The target is an mRNA interferase from Chloroflexota, a type of enzyme that cuts messenger RNA, and the sequence used here may be just one domain of it. The site combines a loop rich in aspartates with neighboring strands and loops that carry several arginines.

Target sequence: MARAPLRGEVWTVDLSPTRGDEQDLIRPAVVISSDSFNRSAAGLVMVLPVTRTRREIPFHVEVRPPEGGLRSTSYVLCDQIRTVAKERLGARRGEIAAMTMNRVAERLRVLLEL

The binder is an antibody Fv, which starts as: VH: EVQLQQSGPVLVKPGASVKISCKASGYTFTDYSMHWVRQSNGKSLEWIGRIIPKSGSTSYKHNFKDKASLTVDKSSSTAYMELHSLTSEDSAVYYCARRYLDYWGQGTTLTVSS VL: QAVVTQESALTTSPGETVTLTCRSSTGAVDDDLSANWVQEKPDHLFTGLIAGNDIRLPGVPARFSGSLIGDKAALTITGAQTEDEAIYFCALFSPDTIVFGGGTKLTVL

Binder residues carry H: for the heavy chain or L: for the light chain, and target residues have no prefix. Numbering runs sequentially along each chain. All structures and outcomes here are computed by a model, and none is measured.

The first step pairs H:I52F in CDR-H2 with L:I55L in CDR-L2, and the calculation favors it. H:Ile52 lay against Asp21 and Gln23, while the phenylalanine rests on Asp21 alone. L:Ile55 touched Thr12, Asp14 and Ile26, while the leucine settles against Ile26 and Gly90. Both positions stay hydrophobic, so a better fit of shape may explain the gain, though neither substitution can claim it alone. Both are kept.

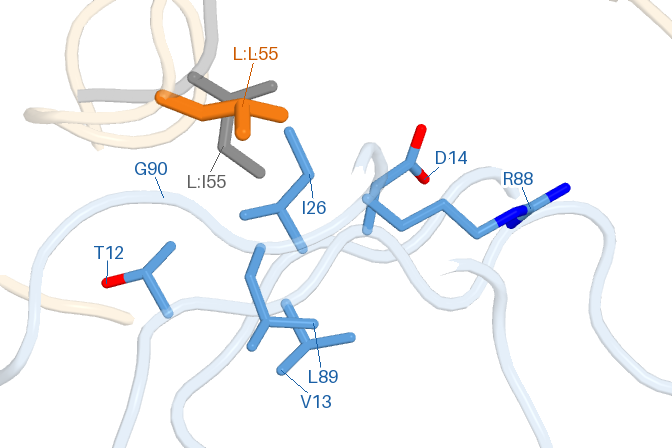
L:I55L near Thr12, Asp14, Ile26 and Gly90, with the old side chain in gray, the new one in orange and target residues in blue. Dashes in these pictures mark polar contacts in a single prediction; the discussion ignores those that don't recur across predictions.

Next, H:Y100H in CDR-H3 ranks better and joins the best design so far. The tyrosine hydrogen-bonded to Ser16 and the backbone of Leu25. Histidine bonds to Asp14 instead and retains the packing against Asp14, Asp24 and Ile26. A compact ring that donates hydrogen bonds, and can take on a positive charge, plausibly suits a spot flanked by aspartates.

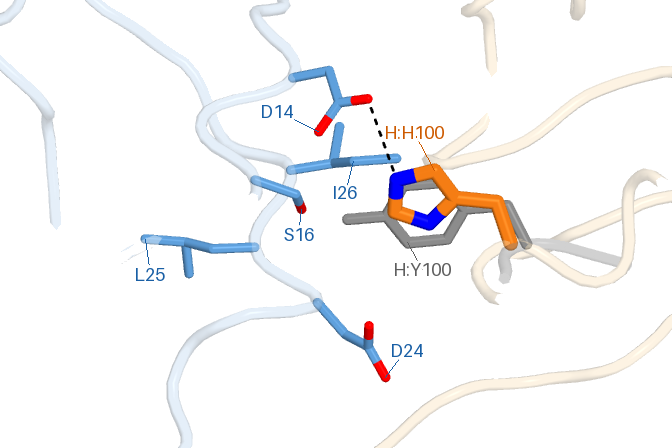
H:Y100H among Asp14, Ser16, Asp24, Leu25 and Ile26.

Combining H:S55G in CDR-H2 with L:D54S in CDR-L2 is disfavored. H:Ser55 only grazed Asp21, and the glycine gains a backbone hydrogen bond to it, but H:Phe52 loses its contact there. L:Ser54 preserves the aspartate's hydrogen bond to Thr12, yet gives up packing on that residue and the bond to the Ala91 backbone. Either loss could be responsible, and the pair is dropped.

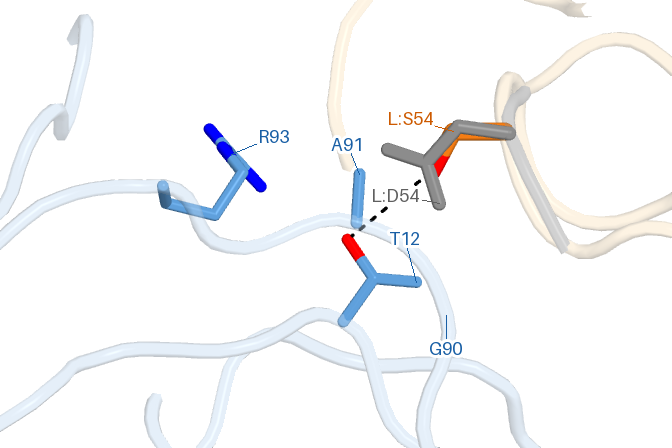
L:D54S beside Thr12, Gly90, Ala91 and Arg93.

With L:L55A, the design ranks far worse. In the best design so far, the leucine lies against Asp14 and Gly90. Once it is trimmed to a methyl group, the model can no longer place the antibody with confidence. This suggests that the position needs enough hydrophobic bulk to fill the space, and leucine stays.

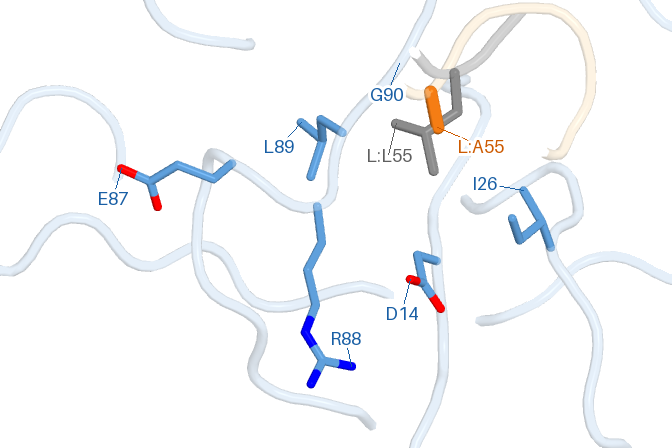
L:L55A near Asp14, Ile26 and the stretch from Glu87 to Gly90.

H:T30E in CDR-H1 leaves the ranking about where it was. Neither threonine nor glutamate makes a lasting contact with the target, so the added charge seems to have nothing to act on. It is not adopted.

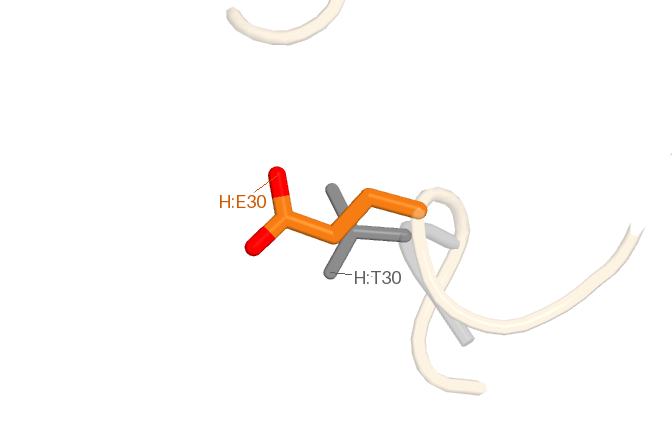
H:T30E, with no target residue close enough to be drawn.

The next step makes H:S33T in CDR-H1 and L:D31E in CDR-L1, which together are expected to hurt binding. H:Ser33 hydrogen-bonded to Asp24, whereas threonine turns to the Glu22 backbone. The longer L:Glu31 reproduces the aspartate's packing on Pro28 and its salt bridge to Arg93. With new contacts also forming from H:Arg50 to Gln23 and from H:His100 to Asp24, the interface offers no clear reason for the decline. Neither substitution is kept.

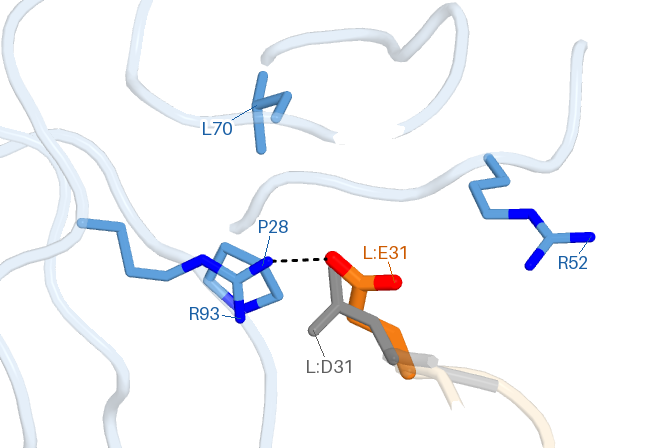
L:D31E with Pro28, Arg52 and Arg93.

H:S33K together with the reversion H:F52I ranks worse. Lysine replaces the serine's hydrogen bond to Asp24 with packing and a salt bridge, which looks like a good trade. However, H:Ile52 touches only Asp21 where the phenylalanine now also reaches Gln23. In CDR-H3, H:Arg99 comes away from Ser16 and H:His100 no longer packs against Asp14. The lysine may crowd that loop, but its effect cannot be separated from the reversion, and both are discarded.

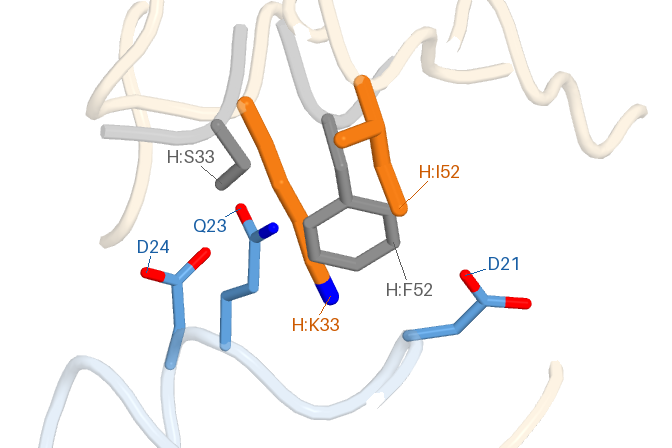
H:F52I and H:S33K facing Asp21, Gln23 and Asp24.

A step combining H:S33L, L:S34Q in CDR-L1 and L:P95K in CDR-L3 is favored by the calculation. H:Leu33 exchanges the serine's hydrogen bond for packing against Gln23 and Asp24. Neither L:Ser34 nor L:Pro95 had a stable contact, but L:Gln34 reaches Leu25 and Ile26 and hydrogen-bonds to the Ile26 backbone, while L:Lys95 brushes Gln23 and Leu25.

The antibody also shifts on the target. H:Arg99 gains a hydrogen bond to Ser16, L:Asp31 gains a backbone hydrogen bond to Arg27 and L:Phe93 meets Leu25, although H:Phe52 leaves Asp21. The benefit may come from this closer hold on the target's loop as a whole. All three substitutions carry forward.

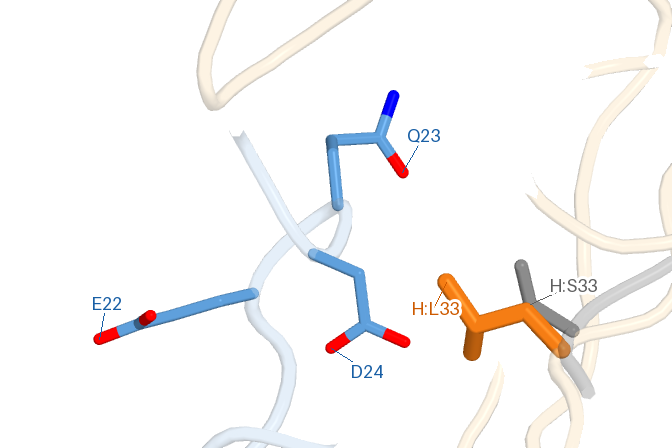
H:S33L next to Glu22, Gln23 and Asp24.

The design with L:D31N, L:D32N and L:D54A ranks far worse and is set aside. L:Asp31 formed a salt bridge with Arg93, its CDR-L1 neighbor L:Asp32 paired with Arg27 and Arg52, and L:Asp54 hydrogen-bonded to Thr12 and Ala91. Without them, no reliable binding position emerges. Asparagine has nearly the shape of aspartate, so lost charge opposite the arginines is a likely cause, though the alanine also removes hydrogen bonds.

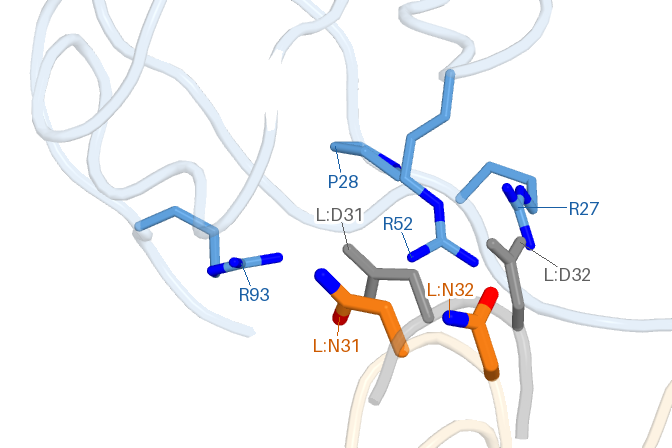
L:D31N and L:D32N opposite Arg27, Pro28, Arg52 and Arg93.

On its own, H:R99L is strongly disfavored. The arginine forms a salt bridge with Asp24 and a hydrogen bond to Ser16, while leucine hardly reaches Ser16. H:Leu33 and H:His100 lose their packing on Asp24 too, and new contacts with Pro17 and Ile26 do not compensate. Despite lying near the like-charged Arg88, H:Arg99 appears to anchor the acidic loop, and it remains.

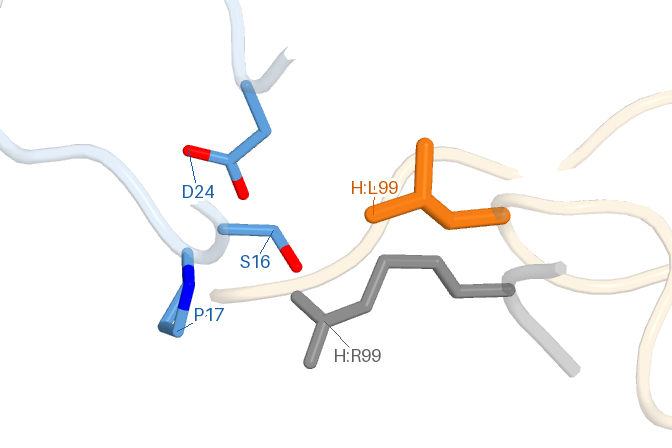
H:R99L near Ser16, Pro17 and Asp24.

The reversion L:K95P ranks worse, so lysine stays. It makes only glancing contact with Gln23 and Leu25, and proline has no persistent contact. Yet with proline, L:Gln34 and L:Phe93 both slip off Leu25 and H:Arg99 loses its hydrogen bond to Ser16, even as L:Asp54 picks up a salt bridge to Arg93. Lysine probably helps indirectly, perhaps by letting CDR-L3 take a shape that seats its neighbors well.

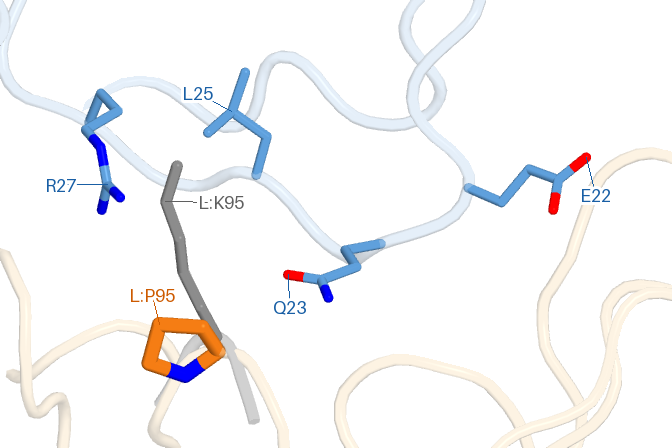
L:K95P beside Glu22, Gln23, Leu25 and Arg27.

Pairing L:L55H with L:K95N is expected to hurt binding badly. The histidine touches Ile26 and Gly90 in place of the leucine's Asp14 and Gly90, and the asparagine swaps the lysine's light contacts for a hydrogen bond to Arg27. The heavy chain gains contacts at Arg19 and Gly20, but H:Arg99 leaves Ser16 and H:Leu33 leaves Gln23. A polar ring may fit poorly where leucine sat, though losing the lysine could matter as well. The pair is rejected.

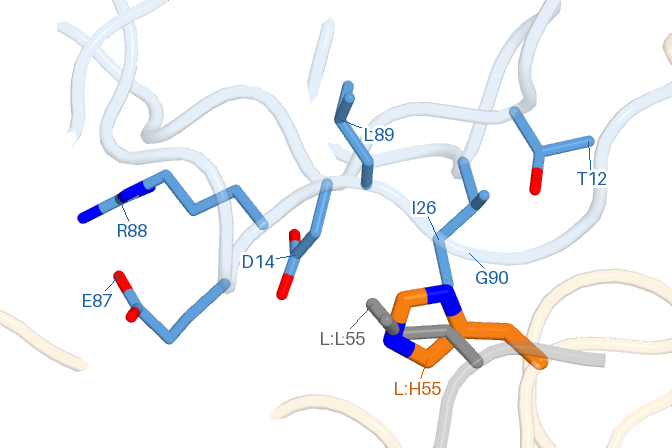
L:L55H surrounded by Thr12, Asp14, Ile26 and Gly90.

L:V29S, L:D32S and L:D54G together rank far worse, and the model finds no convincing arrangement for the complex. L:Val29 in CDR-L1 only skimmed Arg71, so the likelier losses are the salt bridges from L:Asp32 to Arg27 and Arg52 and the hold of L:Asp54 on Thr12 and Ala91. Their separate shares are unknown, and none of the substitutions is retained.

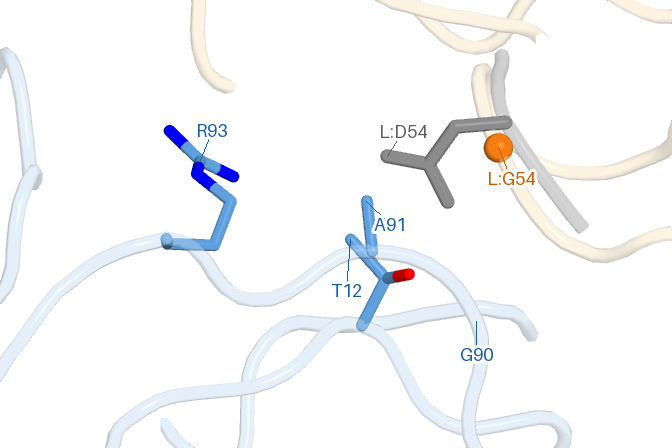
L:D54G near Thr12, Gly90, Ala91 and Arg93.

The calculation disfavors L:F93Y in CDR-L3. Phenylalanine packs against Leu25, a natural hydrophobic partner. Tyrosine instead lies against Asp24 and hydrogen-bonds to it, while H:Leu33 loses its own contact with that residue. The hydroxyl seems to draw the ring toward an aspartate that the heavy chain already serves, so phenylalanine is kept.

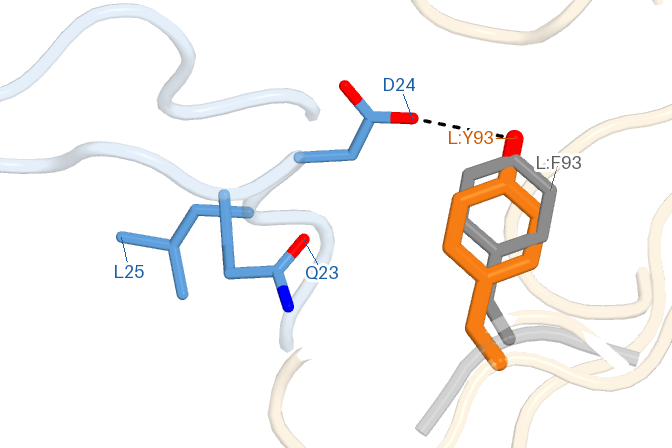
L:F93Y with Gln23, Asp24 and Leu25.

H:F52T makes little difference to the ranking and is not taken up. Since the antibody shifted, the phenylalanine has had only a faint contact with Pro17, and threonine has no consistent partner. Elsewhere, L:Ser94 gains a backbone hydrogen bond to Gln23 and H:His100 loses packing on Asp24. The large ring appears dispensable in this arrangement.

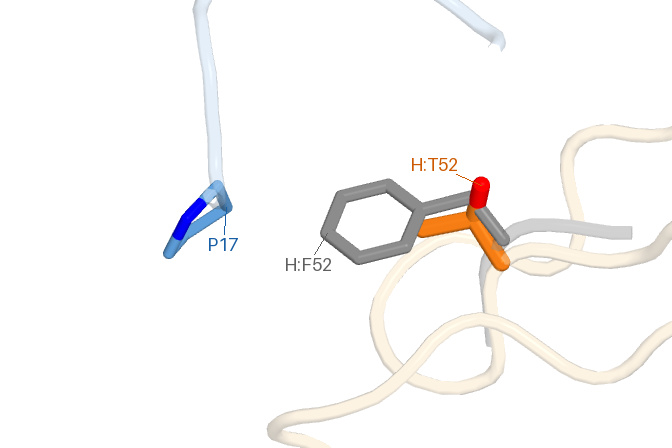
H:F52T near Pro17.

Introducing tyrosines through H:L33Y and L:D54Y ranks worse. H:Tyr33 keeps the leucine's contact with Asp24 and leaves Gln23, extending to Pro17, Gly20 and the Glu22 backbone. L:Tyr54 packs against Thr12, Ala91 and Arg93 but lacks the aspartate's hydrogen bonds. CDR-H2 gains contacts around Gly20, while H:Arg99 loses Ser16 and H:His100 loses Asp24. Broader contact at the edge apparently does not repay these losses, and the pair is dropped.

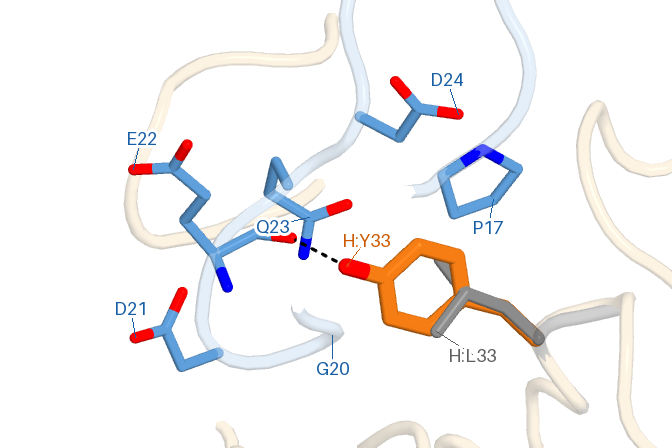
H:L33Y along Pro17 and the loop from Gly20 to Asp24.

The best design overall is the one from the eighth step, which ranks far better than the start and has a confidently predicted interface. It carries H:S33L, H:I52F, H:Y100H, L:S34Q, L:I55L and L:P95K.

Final sequence: VH: EVQLQQSGPVLVKPGASVKISCKASGYTFTDYLMHWVRQSNGKSLEWIGRIFPKSGSTSYKHNFKDKASLTVDKSSSTAYMELHSLTSEDSAVYYCARRHLDYWGQGTTLTVSS VL: QAVVTQESALTTSPGETVTLTCRSSTGAVDDDLQANWVQEKPDHLFTGLIAGNDLRLPGVPARFSGSLIGDKAALTITGAQTEDEAIYFCALFSKDTIVFGGGTKLTVL

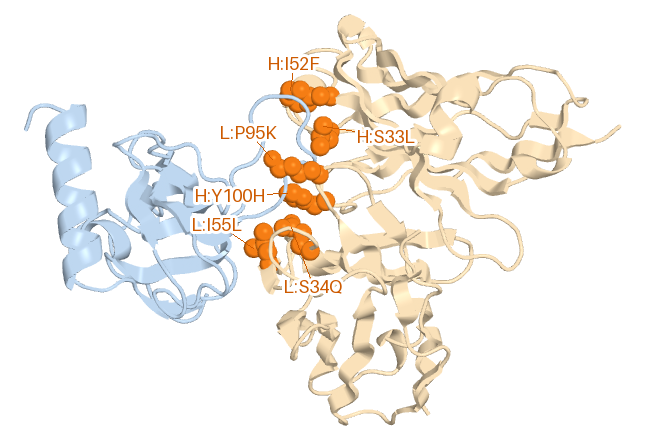
The whole final complex, with the target in pale blue, the binder in pale orange and the side chains that differ from the start as orange spheres.

For this target, the predictions favor a binder that matches both charged regions of the site. Facing the acidic loop, they favor H:Arg99 for Asp24 and Ser16, and the compact hydrogen-bond donor H:His100 for Asp14. Facing Arg27, Arg52 and Arg93, the best design presents L:Asp30, L:Asp31 and L:Asp32, with L:Asp54 nearby bonding to Thr12 and Ala91. The evidence for these aspartates comes from modelled contacts and combined substitutions.

Around those charges, the predictions favor hydrophobic side chains of the right size: L:Leu55 by Gly90 and L:Phe93 on Leu25. H:Leu33 and L:Gln34, favored as part of a group, hold the loop from Gln23 to Ile26, and L:Lys95 does better than proline beside it. Framework residues L:Leu68 and L:Gly70 complete the interface at Arg71, while positions H:30 and H:52 each tolerate the replacement tried on its own. The changes to avoid are stripping the light chain's aspartates, making H:Arg99 hydrophobic, shrinking L:Leu55 to alanine, and adding contacts that come at the cost of the CDR-H3 hold on Ser16 and Asp24.